Designing a minibinder against a MOSC domain-containing protein

The target is a MOSC domain-containing protein from Campylobacterota, possibly a single domain of it. Its sequence is: MSIKARVLSLFISVNDENKRVQKEKLELDVNGVVDDKFYAKNPNRLILITSTDAYSMAKDSGIELEYGSLGENILIDNNINDLTIGSQFKIGDLVFEITQNCTLCKGLSNIDPKLPDILKYDRGIFAKAVGNGLVKTDDSVII

The starting design is a minibinder of 63 residues: QPLSDFSPAEQERGRAMFREYVKTDQINQAGGREMERELRRMLGDEAYHEILREFEAQMDDER

Predicted starting complex, target first:
């Protein structure tokens, strides 16, 4: 097992307009991120993990986005998008399991018409927590 | 070519293929990429993006 990335930033989404709130830590359980609007809503889309590669790809195309804009709960500094559905990995001491690739992000076209094409394959992955725990900024992603 | 230039049957086929593309891409990125290429080849970029926007508008506050 090796360290593949570090947690750079953490977010929850609140209210109907998906307002992003940056957090220093997230409380997680088998139903997702506590206080997140997506908590317990869809078992396959509970926790969104995105890497800085998505933001770099948008920036390379002239589209600058603030971290959190892509709806991620956990932003990591190196992508892990090559993991397959059902693969497990750790962030800090908490185990996660990949549940789904992130194919669509509501409203990307409204930001820029090219953004859905730019980020089609690099937006991130959905995972579920295997147990209860905390994730903090600077935690190691271990695969 | 706008989606309205396609027959009603072609429009519905495009939407059905888009739904299958999304389902496939969620579990198999290589399969999803191939289905997206076929969809764009069949419809062109304009009609493809019209269907994409329809799908996004129907999403229940997803990210």
């Amino acid at each position: 097992m090796s360290i593949k990335a570090r947690v750079l930033s953490l977010f929850i989404s609140v209210n109907d307009e998906n307002k992003r709130v940056q957090k220093e830590k997230l409380e997680l359980d088998v139903n997702g991120v506590v206080d997140d609007k997506f908590y317990a809503k869809n078992p396959n889309r509970l926790i969104l993990i995105t890497s800085t590669d998505a933001y770099s790809m948008a920036k390379d195309s002239g589209i600058e986005l603030e971290y959190g804009s892509l709806g991620e709960n956990i932003l990591i500094d190196n992508n892990i998008n090559d993991l397959t559905i059902g693969s497990q990995f750790k962030i800090g001491d908490l185990v996660f399991e990949i549940t789904q690739n992130c194919t669509l992000c509501k409203g990307l076209s409204n930001i820029d018409p090219k953004l859905p094409d730019i980020l089609k394959y690099d937006r991130g992955i959905f995972a579920k927590a295997v147990g209860n725990g905390l994730v903090k900024t600077d935690d190691s992603v271990i695969i | 070519q706008p989606l309205s230039d396609f027959s009603p049957a072609e429009q519905e086929r495009g939407r059905a293929m888009f739904r299958e593309y999304v389902k496939t891409d969620q579990i198999n990125q290589a399969g999803g990429r191939e289905m997206e290429r076929e969809l764009r080849r069949m419809l062109g970029d304009e009609a493809y993006h019209e269907i994409l926007r329809e799908f996004e508008a129907q999403m229940d506050d997803e990210r």

The site centres on the target stretch from Q100 to S109. Nearby lie target P113, P116, D117, K120 and Y121, and a second patch comprising K37, F38, R45 and F126. The binder meets this surface with three helices and a C-terminal loop. All structures and binding effects here are computed rather than measured, and may be mistaken.

1. The Q26Y, I27V variant is set against the starting design, and its predicted binding is superior. In helix 1, Y26 keeps the glutamine's contact with target Q100 and its backbone pairing with N101, while adding contact with T103 and further hydrogen bonding to N101. V27 settles against target I85, which isoleucine only grazes. Closer packing may explain the gain, and both substitutions are carried forward.

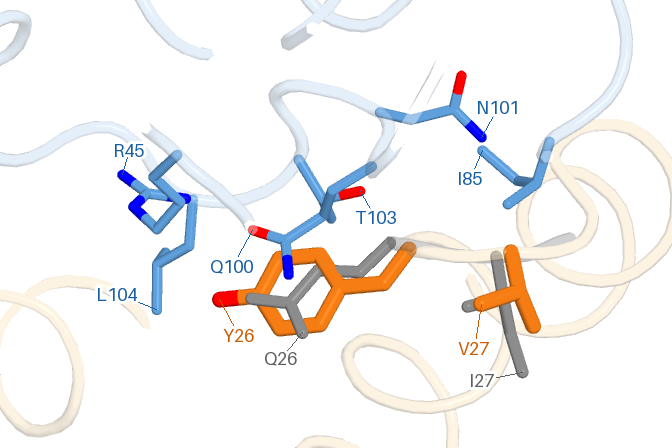
Q26Y and I27V near target I85, Q100, N101 and T103, with old side chains gray, new ones orange and target residues blue. Each close-up shows one of several predicted models, with close polar atoms joined by dashes; some don't hold up in repeat predictions, and the text doesn't count them.

2. Versus the running best, the Q29R, R63P variant is predicted to be the stronger binder. In helix 2, R29 stays against target N101 and also reaches Y121, hydrogen-bonding to its backbone. At the C-terminus, proline gives up several of arginine's contacts but retains the target's aromatic F38 and F126. Both substitutions are kept.

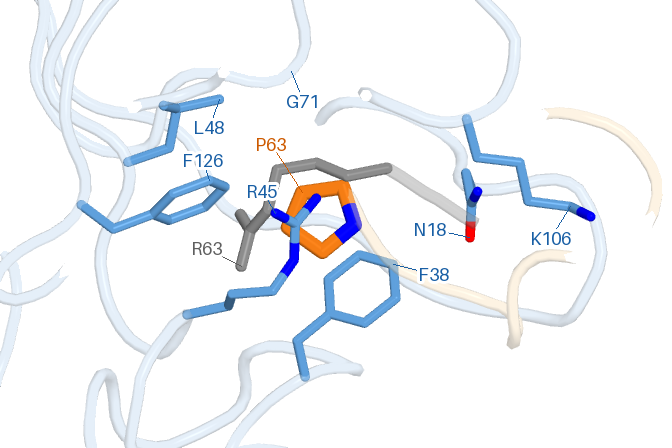
R63P near target F38, R45 and F126.

3. In the D61L, P63M variant, the modelled interaction with the target is roughly preserved. The binder's loop loses its salt bridge to target K37, and M63 touches F38 but no longer F126 or R45. The contacts do not explain why these losses cost so little. The running best is unchanged.

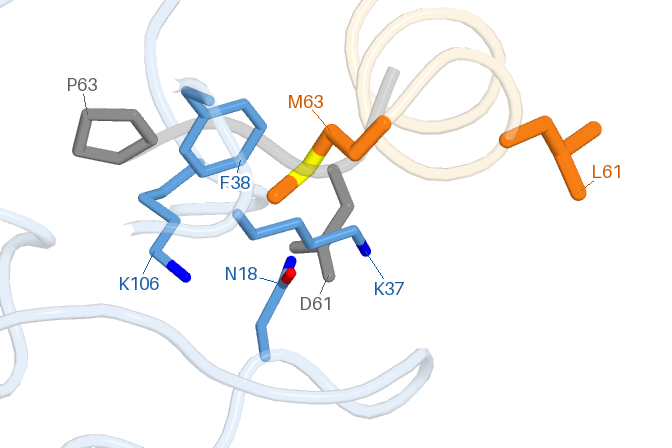
D61L and P63M near target K37 and F38, with the old binder laid onto the new pose.

4. Carrying D25T and E36K, the modelled complex appears far less stable than the running best, and the binder has no reliable placement. Beforehand, D25 in helix 1 hydrogen-bonds to target N101 and T103, while E36 in helix 2 pairs with target K120. Threonine may not reproduce the aspartate's geometry, and lysine could repel K120. Neither is kept.

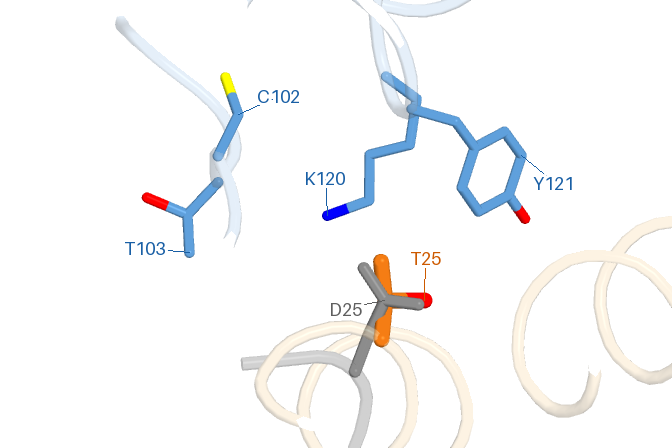
D25T near target T103, K120 and Y121.

5. The R33Y, D61S variant is set against the running best, and its computed binding is inferior. In helix 2, tyrosine rests against target Y121 as arginine does, but binder E36 loses its hydrogen bond to that residue. S61 drops the salt bridge to target K37. Variant 3 tolerates these same losses, so the cause is unclear. The pair is discarded.

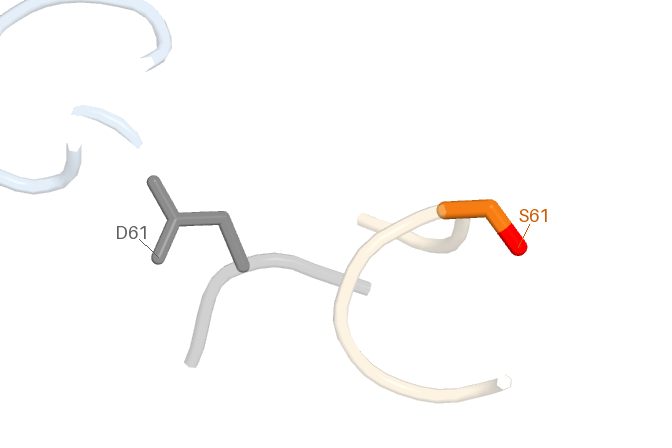
D61S, with the old binder laid onto the new pose and no target residue close enough to draw.

6. Versus the running best, the Y21Q, D60W variant is expected to be much the weaker binder. No trustworthy complex emerges. Y21 in helix 1 normally leans on target T103, whereas D60 in the loop only brushes target K106. Either removing the first ring or introducing a bulky new one could be responsible, and both changes are dropped.

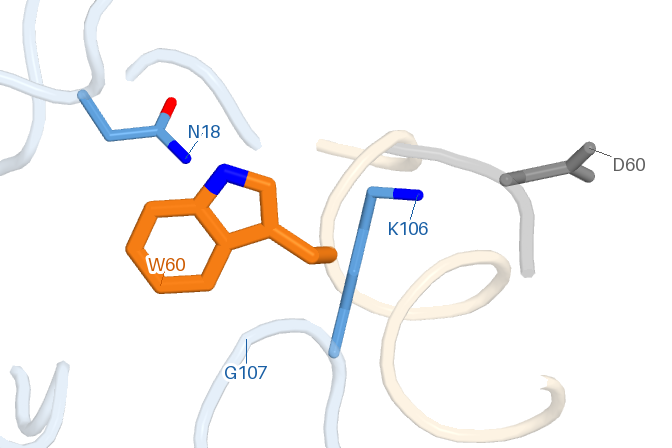
D60W near target N18, K106 and G107, with the variant laid onto the earlier pose.

7. In the F18Q, Y26M, M59H variant, the predicted interaction is greatly weakened, leaving the binder's position uncertain. Binder F18 and M59 both cover target L104 in the running best, and Y26 lies along target Q100 and T103. More polar side chains plausibly suit that leucine poorly, although no substitution is tested alone. None is retained.

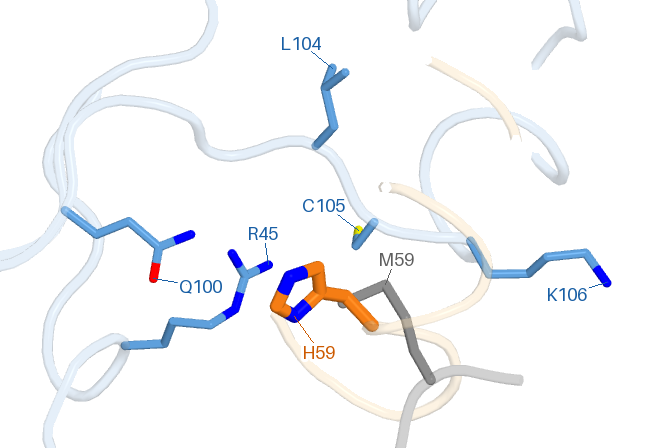
M59H near target L104, C105 and K106.

8. Carrying V27D, F55W and P63V, the computed complex appears less stable than the running best. D27 largely leaves target I85, as might be expected of a charge beside a hydrocarbon. W55 in helix 3 only skims target L104, like the phenylalanine before it. V63 keeps target F38 and gains G71 but loses F126 and R45. The running best stands.

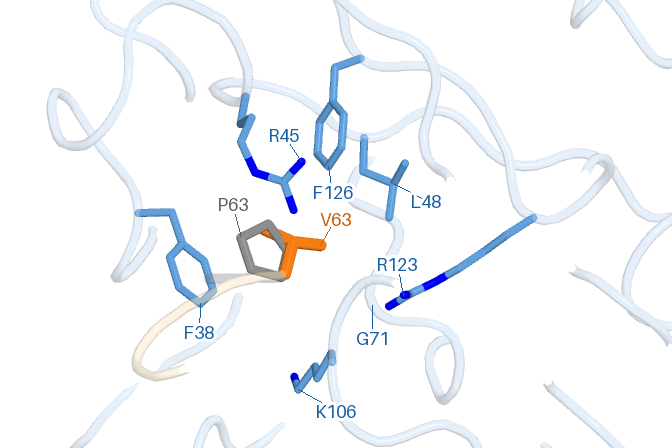
P63V near target F38, G71 and F126.

9. The Y26R, R33D, R53A variant is set against the running best, and its predicted binding is inferior. R26 preserves the backbone pairing with target N101, but loses T103 and brings positive charge near R45. A53 gives up a marginal contact with target S109. Repulsion and lost packing may outweigh the new salt bridge from D33 to target K120, and the variant is set aside.

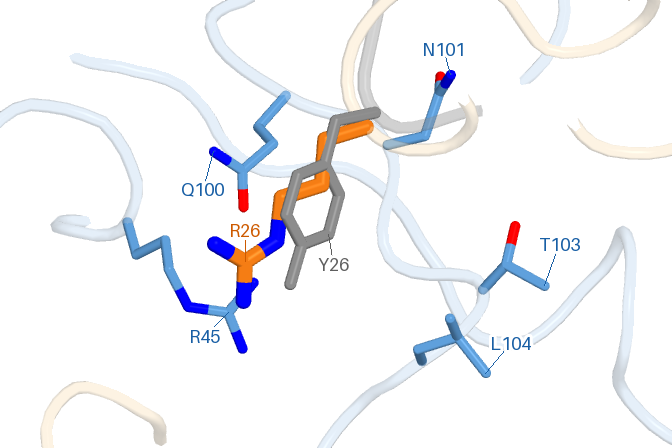
Y26R near target R45, Q100 and N101.

10. Versus the running best, the D61F, E62D variant is predicted to bind about equally well. F61 trades the salt bridge with target K37 for contact with F38. The shorter D62 still pairs with target R45 and also touches C105, suggesting that either acid serves here. Neither change is adopted.

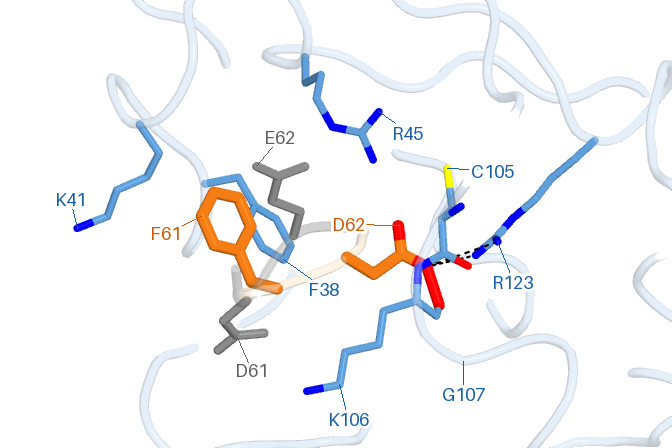
D61F and E62D near target F38, R45 and C105.

11. In the D25E, R29F, P63E variant, the computed interaction is severely weakened, with no dependable binding arrangement. Glutamate lengthens the acid that bonds to target T103, phenylalanine cannot supply arginine's hydrogen bond to target Y121, and E63 puts charge where proline meets aromatic rings. Any of these could contribute, and all are dropped.

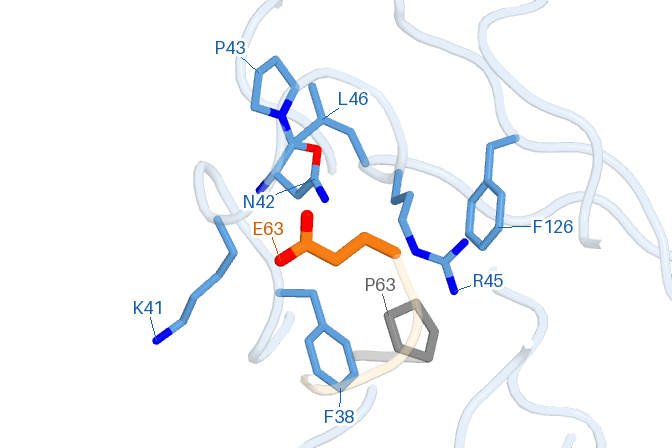
P63E near target F38, R45 and F126, with the variant laid onto the earlier pose.

12. Carrying D25E and E62L, the predicted complex appears far less stable than the running best, and its geometry is again unresolved. Leucine cannot replace the salt bridge from binder E62 to target R45. Variants 4, 11 and 12 together suggest that aspartate fits binder position 25 closely, though each includes other changes. Both acids stay as they were.

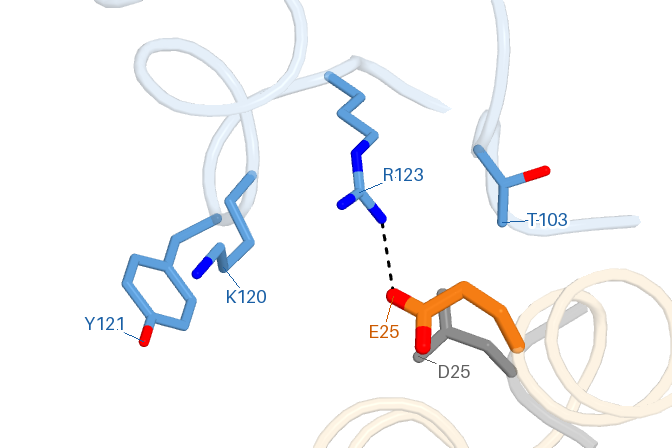
D25E near target T103, K120 and Y121.

13. The R29I, A57N variant is set against the running best, and its modelled binding is far inferior. I29 still touches target N101 and Y121 but cannot hydrogen-bond to the Y121 backbone. In helix 3, N57 loses alanine's faint contact with target K106. The missing hydrogen bond is a plausible cause, and the variant is discarded.

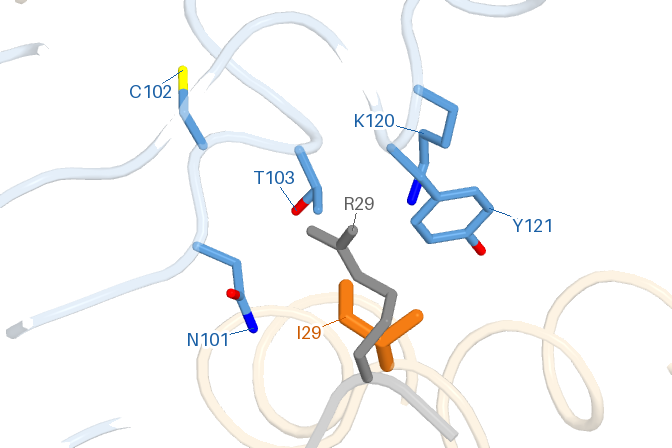
R29I near target N101 and Y121.

14. Versus the running best, the V22N, D60H variant is predicted to bind much more weakly, and it cannot be placed with confidence. V22 in helix 1 normally sits against target T103 and L104, where a polar amide probably fits poorly. Binder D60 has little contact to lose, but it also changes in variant 6, so it may contribute. Neither substitution is kept.

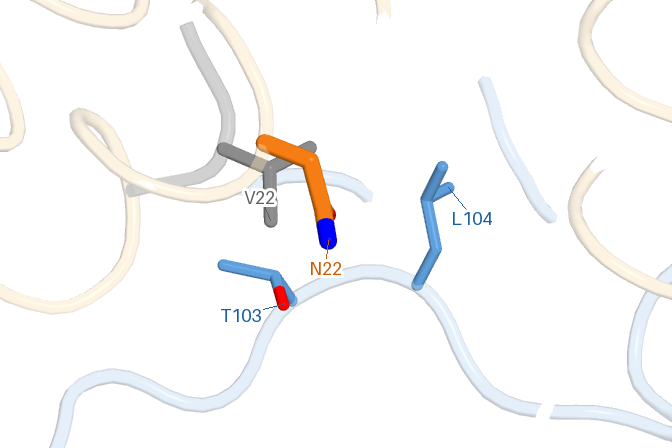
V22N near target T103 and L104.

15. In the R33M, L52F variant, the predicted interaction is strengthened. M33 maintains contact with target Y121 without arginine's charge. In helix 3, leucine reaches only target P116, whereas the larger F52 spans P116 and L104. Broader hydrophobic coverage may underlie the gain, and both substitutions join the running best.

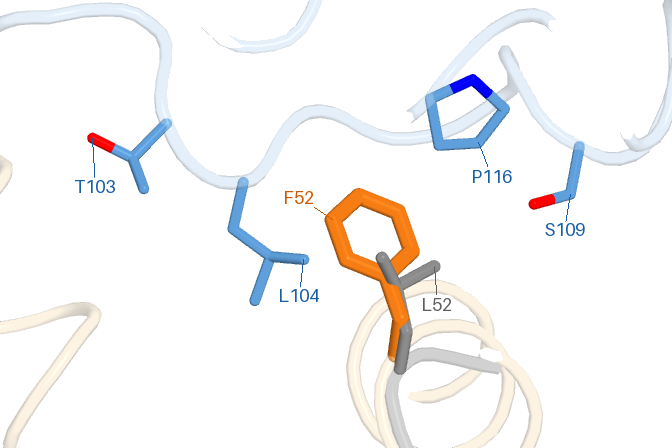
L52F near target L104 and P116.

16. Carrying R29N and Y48W, the modelled complex appears far less stable than the running best. The short N29 scarcely reaches target N101 or Y121 and loses the bond to the Y121 backbone. W48, replacing a helix 3 tyrosine with no lasting contact, merely grazes target D117. As in variant 13, losing R29 is the likelier cause. The pair is dropped.

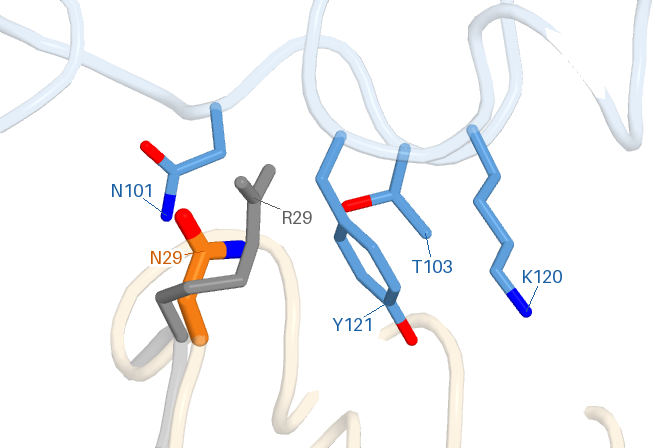
R29N near target N101 and Y121.

17. The P8E, H49I, R53V variant is set against the running best, and its predicted binding is far superior. In helix 3, I49 stays against target D117 without histidine's hydrogen bond, and V53 adds target P113 to the existing S109 contact. Binder position 8 remains off the interface, while Y21 shifts from target T103 to Y121. Compact nonpolar side chains may seat helix 3 better, though the individual effects cannot be separated. All three are kept.

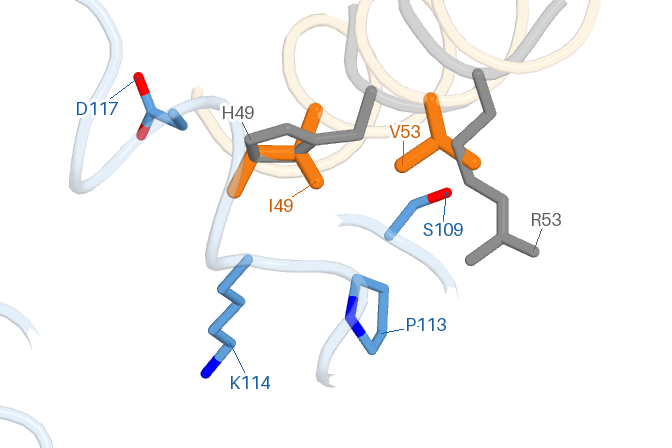
H49I and R53V near target S109, P113 and D117.

Variant 17 is the overall best, predicted to bind far better than the start. It carries P8E, Q26Y, I27V, Q29R, R33M, H49I, L52F, R53V and R63P: QPLSDFSEAEQERGRAMFREYVKTDYVNRAGGMEMERELRRMLGDEAYIEIFVEFEAQMDDEP

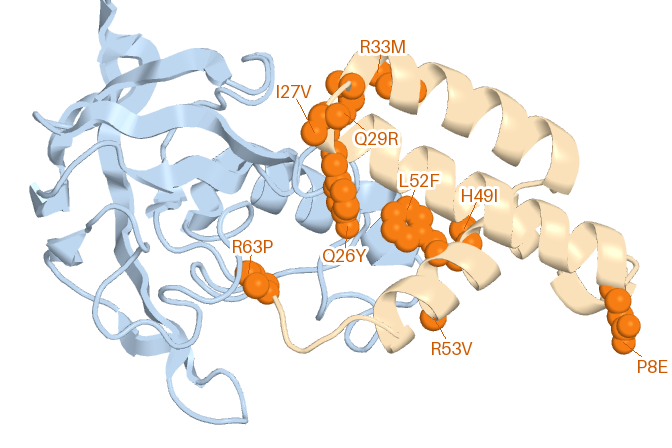
The final complex, with the target pale blue, the binder pale orange and side chains that differ from the start as orange spheres.

The predictions favor a binder that surrounds target L104 with nonpolar and aromatic side chains, here V22, Y26, F52, F55 and M59. Hydrogen bonds border this cluster: binder D25 engages target N101 and T103, binder Y21 and R29 engage target Y121, and binder E56 engages target K106 to S109.

Further out, they favor nonpolar residues at binder positions 27, 33, 49 and 53, and acids at 36 and 62 facing target K120 and R45. Binder position 61 appears more permissive. Because the substitutions come in groups, the cautions are inferences: avoid replacing binder D25 or R29, making positions 18, 22, 27 or 59 polar, or placing positive charge at 26 near target R45.